# Reading side-chain edits in a minibinder against a schistosome actin depolymerizing factor-like protein

Picture a short stretch of helix with methionine, leucine and alanine exposed, charged side chains along its edge, and the protein's N-terminal tail lying nearby. This is the surface our binder covers on an actin depolymerizing factor-like protein from Schistosomatidae. The binder has 75 residues and meets it with two helices.

Here is the target: MSSGITPTDECEIHYNALKMNKVYRYILFTITGSKIDVMKKAKRDSSFQDFIDDLIQLKDSGCYAVIDYEGEGVKGSNLIFVSWVPDKATTRMKMLYASSREHLKARFQGLKGDLQADDISEVTESALASKAKEKSISY

And here is our starting binder: GLKEEILNTIKELEDAIVFALEKFAEADEAIAKKGVKDKKEERRKVHSFYFNIFLDVYGKELPKLIRLIEEYKNQ

Computed backbone of the complex, before any changes:
Amino acid sequence: MSSGITPTDECEIHYNALKMNKVYRYILFTITGSKIDVMKKAKRDSSFQDFIDDLIQLKDSGCYAVIDYEGEGVKGSNLIFVSWVPDKATTRMKMLYASSREHLKARFQGLKGDLQADDISEVTESALASKAKEKSISY
Amino acid sequence: GLKEEILNTIKELEDAIVFALEKFAEADEAIAKKGVKDKKEERRKVHSFYFNIFLDVYGKELPKLIRLIEEYKNQ
């Protein structure tokens, strides 16, 4: 059972574009009203620091993200779902993001990992690498 | 100031309670309309889901309120 918050078709469209065609480095999604919508589609040449800077801009609100991590310690493309729900977000936003995250993730096939963070210090390249290595036995 | 922070924190605690109660009511109504096999178990599962989300948020806000009240008393 979800919160009644529904991802727009744009969420899946742009996720699949990232997954299949590598057109973005990461995508940010926000809850707006009763919808989860695409907020940003970051170009493929965006840096990890660009991603961090975007999350810092959302320190009072939060977002979901998918980032394609290709850095140290992993092979190739690794799509990591990130739930950024900072401590400074309102209680209602925290609960909306927590209750809606599985509804959004259900639209995304091929995710390698899932990182939940309420403090920016938790969002590191090593954390993404670690989540990319967490594999199901039923691969 | 501290008084404003206290009032805001009380509002955040209230919002957590209201959200959970709203979701319990919505879930009960949706389950009543469904053709699910075991309505009691589905209710327990959905209520537990929202209650755990509530506890995670409420458990952070309540200690914050206590700290703010102690600071206010020491002014």

No affinity measurement backs what follows: the structures and outcomes are all computed predictions. Each variant makes one edit to the best design so far, which we will call the incumbent.

## V46W

Adding V46W to the binder should make binding tighter, according to the prediction. Val46, on the binder's second helix, rests against Met1 in the target's tail, and tryptophan keeps that partner. Its broad ring plausibly covers more of the flexible methionine than a small valine can. We carry Trp46 forward.

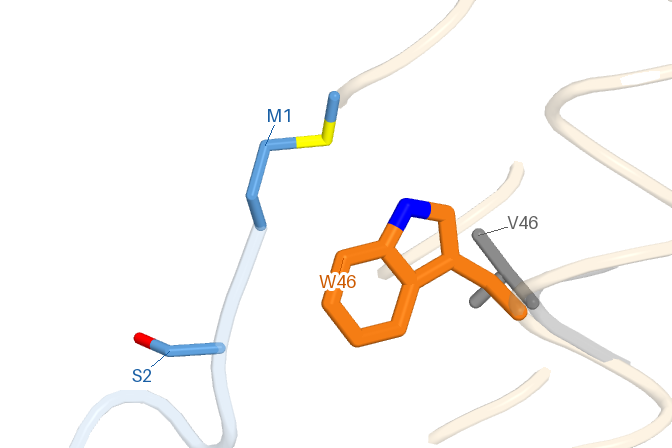
V46W beside target Met1 and Ser2, with the old side chain in gray, the new one in orange and target residues in blue. Throughout, dashed lines are the polar contacts of just the one model drawn; the description keeps to bonds found in a majority of the models.

## K60F

After K60F, the predicted affinity for the target is far lower. Lys60, on the second helix, forms a salt bridge with target Asp118; with phenylalanine there, the binder cannot be placed reliably. A likely reason is that an oily, uncharged ring offers a carboxylate nothing to pair with. Lys60 stays.

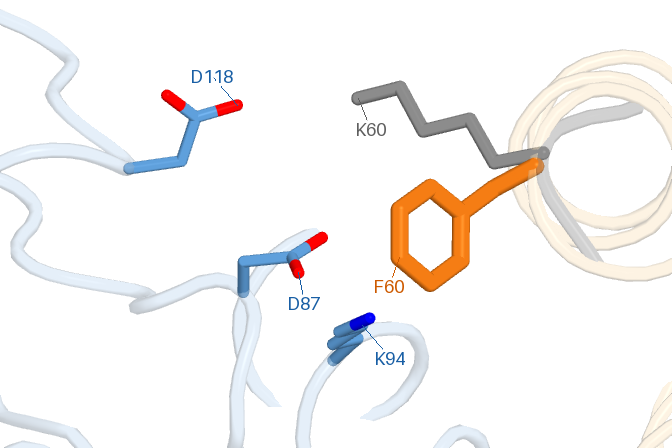
K60F laid onto the earlier design's pose, near target Asp87, Lys94 and Asp118.

## Y50N

Scoring Y50N suggests much poorer binding in the model. Tyr50, also on the second helix, links two parts of the target, hydrogen bonding to the backbone of Ser2 and Ser3 while leaning on Ser99. The asparagine variant has no dependable pose. Asparagine can make hydrogen bonds too, but it is probably too short to span this space, so we keep tyrosine.

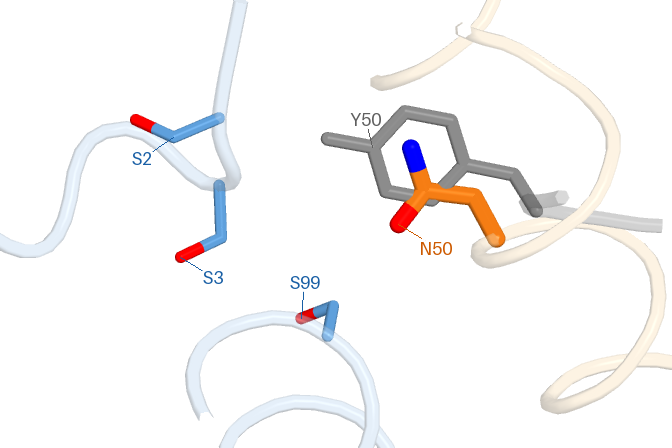
Y50N superimposed on the earlier pose, with target Ser2, Ser3 and Ser99.

## I53T

With I53T, computed binding comes out far weaker than for the incumbent. From the middle of the second helix, Ile53 nestles against target Met95, Ala98 and Ser99. Threonine leaves the binder's placement uncertain. It keeps the branched shape but is smaller and carries a hydroxyl, which presumably suits this largely nonpolar patch poorly. Isoleucine remains.

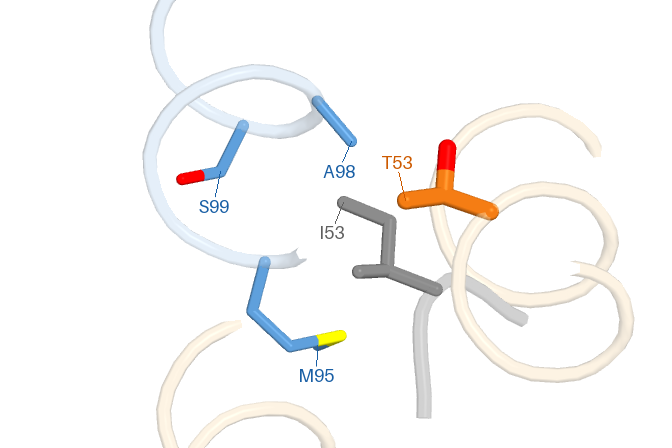
I53T facing target Met95, Ala98 and Ser99.

## F54V

When F54V is applied, the hold on the target is predicted to weaken sharply. Phe54, the next residue along, lies against target Met95, and the valine variant yields no convincing complex. Aromatic rings pair well with methionine's polarizable sulfur, and valine may simply fail to reach it. We retain Phe54.

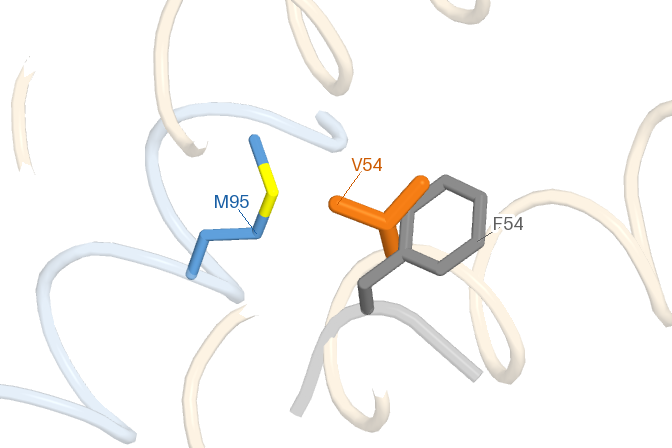
F54V next to target Met95.

## K73L

Given K73L, the model would expect improved binding. Yet position 73 lies near the far end of the second helix, where neither lysine nor leucine makes lasting contact with the target. Elsewhere, binder Phe19 picks up packing against target Arg92, a contact the starting design also has. Leucine might steady the binder's own fold, although the contacts do not establish that. Leu73 joins the incumbent.

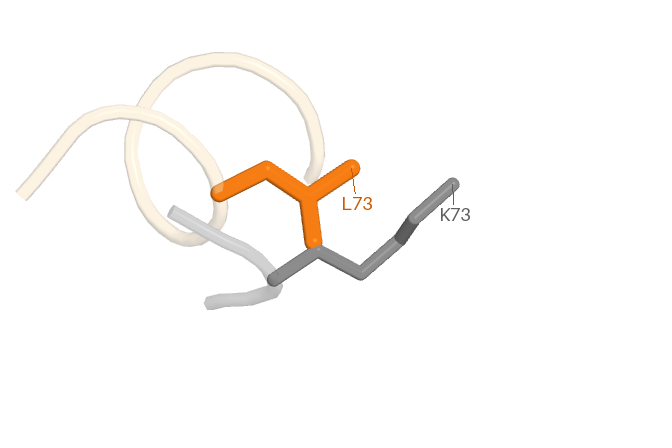
K73L, with no target residue near enough to draw.

## E12T

Adding E12T is expected to make binding much weaker. We are now on the first helix, where Glu12 sits against target Thr90 and Thr91 and hydrogen bonds to both the backbone and the side chain of Thr91. With threonine at position 12, no trustworthy pose emerges. The shorter side chain probably cannot reach those partners, and the edit is dropped.

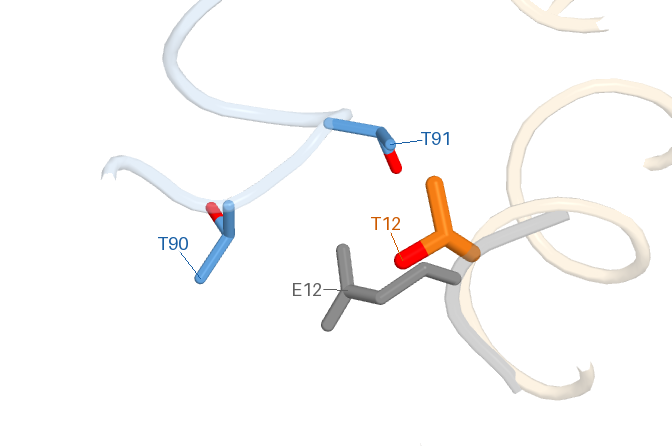
E12T laid onto the earlier pose, beside target Thr90 and Thr91.

## W46Y

After W46Y, the modelled affinity is far lower. In the incumbent, Trp46 touches both Met1 and Ser2 of the target, whereas tyrosine touches only Met1. Binder Lys45 gains contact with Met1, and binder Glu61 a salt bridge with target Lys94, but these do not rescue the variant. The tail seems to prefer tryptophan's larger double ring, which we keep.

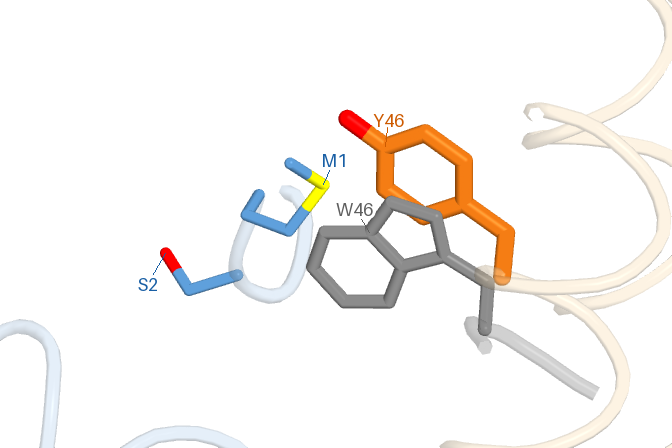
W46Y alongside target Met1 and Ser2.

## E12Q

Scoring E12Q suggests better predicted binding. Glutamine preserves the hydrogen bonds to target Thr91 and the packing against Thr90, though it no longer packs against Thr91. Unlike threonine, it has glutamate's reach, which may be why the network survives. Being neutral, it may also shed water more cheaply, but no added contact accounts for the gain. Gln12 goes forward.

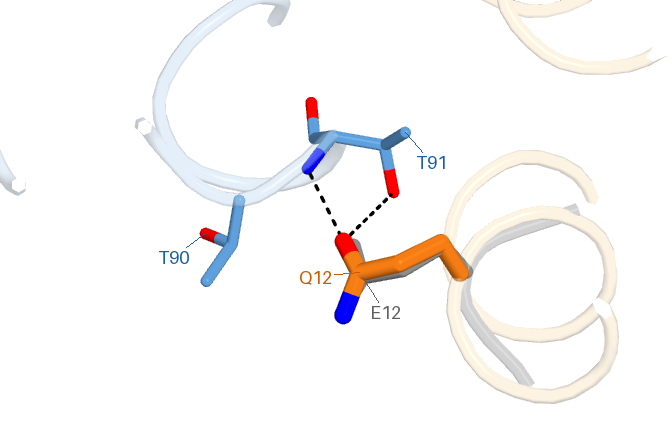
E12Q with target Thr90 and Thr91.

## A20L

With A20L, modelled binding comes out stronger than for the incumbent. Ala20, on the first helix, only grazes target Met95, and the same is true of leucine. The contacts therefore leave the improvement unexplained; perhaps leucine fills spare room beside the interface and supports its neighbours. The incumbent takes on Leu20.

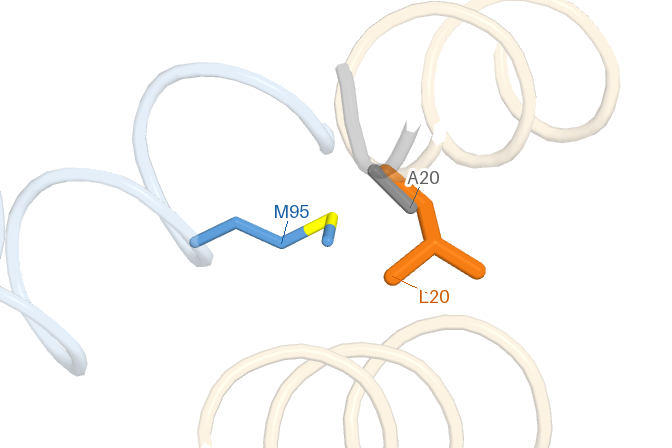
A20L near target Met95.

## K40E

When K40E is applied, predicted binding should persist essentially unchanged. Position 40, early in the second helix, has no stable contact with the target whichever charge it carries, which may explain the tolerance. Binder Lys23 gains a hydrogen bond to the backbone of target Ser3, without evident benefit. We stay with Lys40.

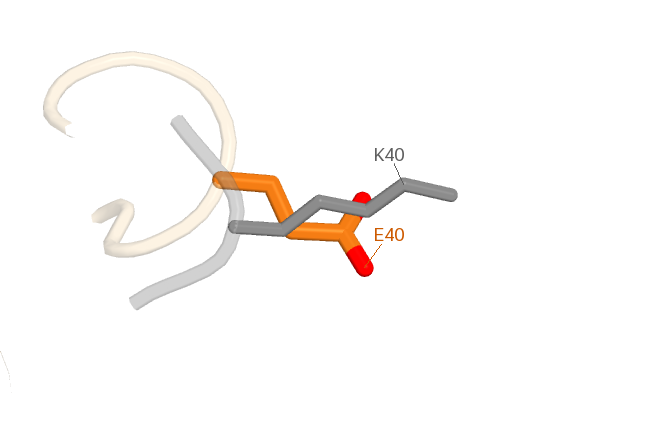
K40E, with no target residue within drawing distance.

## K45R

Given K45R, the model would expect binding that is about the same. On the second helix, lysine and arginine alike just brush target Met1, and one long, positive side chain seems to serve as well as the other. The bond from binder Lys23 to target Ser3 appears here too, again to no clear advantage. The incumbent stands.

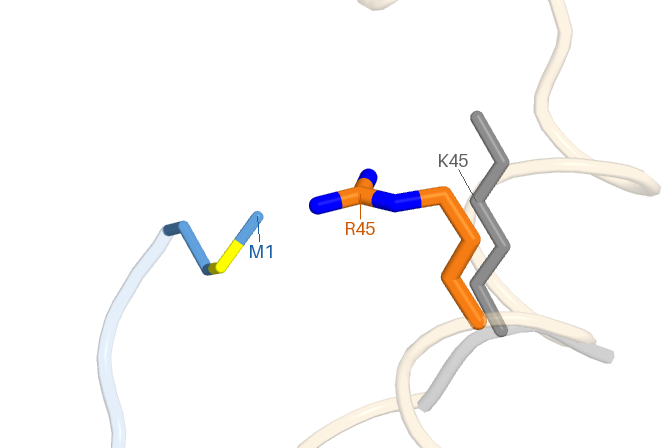
K45R beside target Met1.

## I53L

Adding I53L should make computed binding far weaker. Where isoleucine meets target Met95, Ala98 and Ser99, the leucine variant finds no reliable arrangement. Notice that the two residues have the same size and similar hydrophobicity, but branch at different carbons. We can infer that shape matters here as well as oiliness, and Ile53 stays.

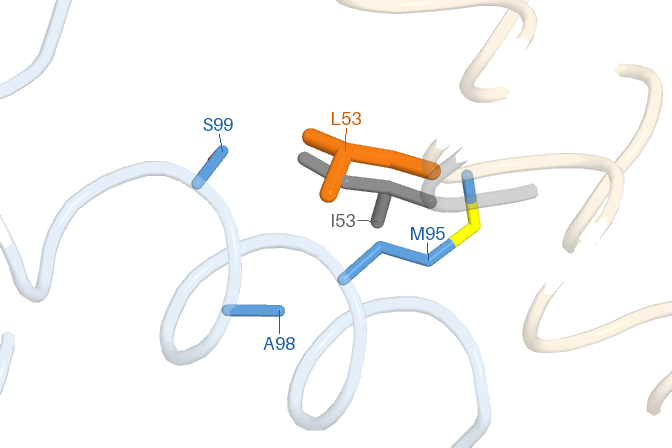
I53L opposite target Met95, Ala98 and Ser99.

## Y50W

After Y50W, the expected affinity is lower. In this incumbent, Tyr50 rests on target Ser99; tryptophan touches Ser3 as well, but the binder shifts. Binder Tyr58 now hydrogen bonds to target Thr91 and lies against Thr91 and Met95. Meanwhile, binder Gln12 loses its packing against target Thr90 and its backbone-mediated hydrogen bonds with Thr91. The bulkier ring appears to gain contacts at the cost of better ones, so tyrosine remains.

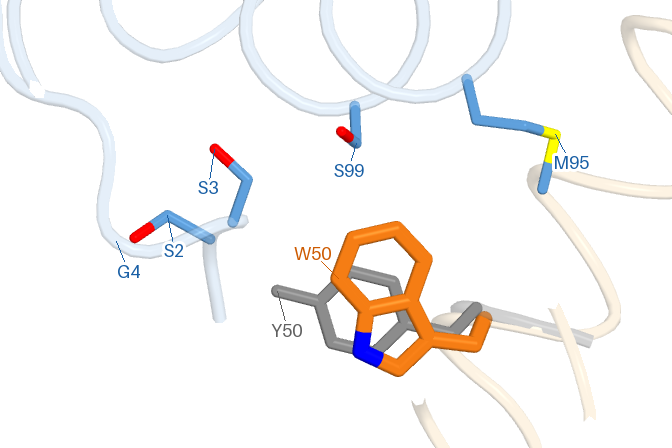
Y50W among target Ser2, Ser3, Gly4, Met95 and Ser99.

## L20F

Scoring L20F suggests far poorer binding in the model. Leu20 makes only glancing contact with target Met95, and phenylalanine leaves the complex without a credible pose. Taken with A20L, this hints at a limited space that welcomes leucine but cannot hold a rigid aromatic ring. We keep Leu20.

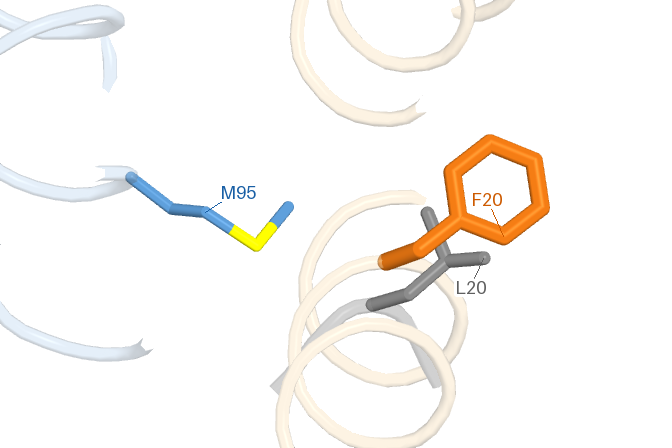
L20F close to target Met95.

## I53F

With I53F, predicted binding comes out much weaker than for the incumbent. Isoleucine's fit against target Met95, Ala98 and Ser99 gives way to an uncertain placement. The ring may crowd the target helix, consistent with a closely fitted site that also disfavors threonine and leucine. Ile53 is retained.

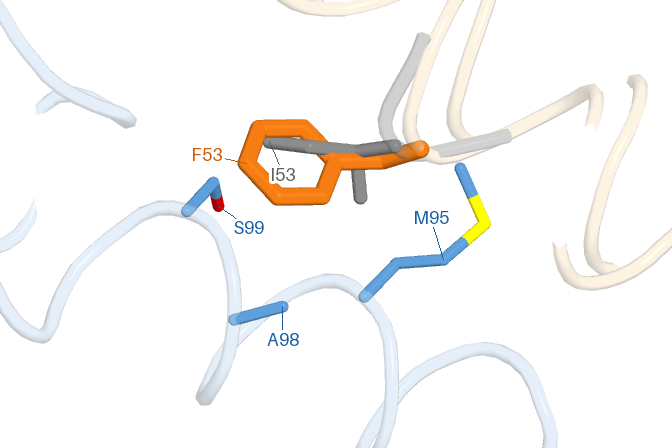
I53F with target Met95, Ala98 and Ser99.

## V46W + K73L + E12Q + A20L

The best design overall combines V46W + K73L + E12Q + A20L. It is predicted to bind far better than the start, and its interface is modelled with confidence.

Here is its sequence: GLKEEILNTIKQLEDAIVFLLEKFAEADEAIAKKGVKDKKEERRKWHSFYFNIFLDVYGKELPKLIRLIEEYLNQ

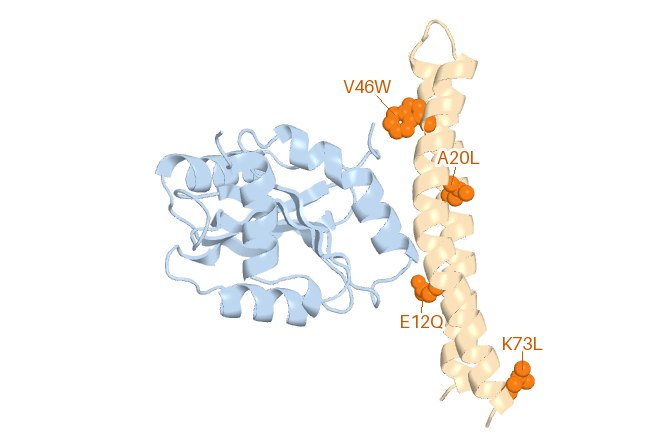
The whole final complex, with the target in pale blue, the binder in pale orange and side chains that differ from the start as orange spheres.

So what does this target want? The predictions favor a fitted hydrophobic surface around its Met95, supplied by binder Phe19, Ile53, Phe54 and Val57. Position 53 prefers isoleucine to every alternative tried, and position 54 prefers phenylalanine to valine. Toward the target's tail and Ser99, they favor aromatics, with tryptophan at 46 and tyrosine at 50 working beside binder Phe49.

Around that core, they favor a long polar side chain at binder position 12, best of all glutamine, to meet target Thr91. Binder Glu22, Glu61 and Lys64 pair with target Arg92, Lys94 and Asp87 respectively, although these positions go untested and Lys64 also sits near the like charge of Lys94. Lysine is preferred to phenalanine's nonpolar ring at 60, even though its salt bridge is not among the final contacts. Leucines at 20 and 73 appear to help indirectly.

What the predictions discourage is shortening the side chains that reach the target, reshaping position 53, or adding more bulk than leucine at 20 or tyrosine at 50.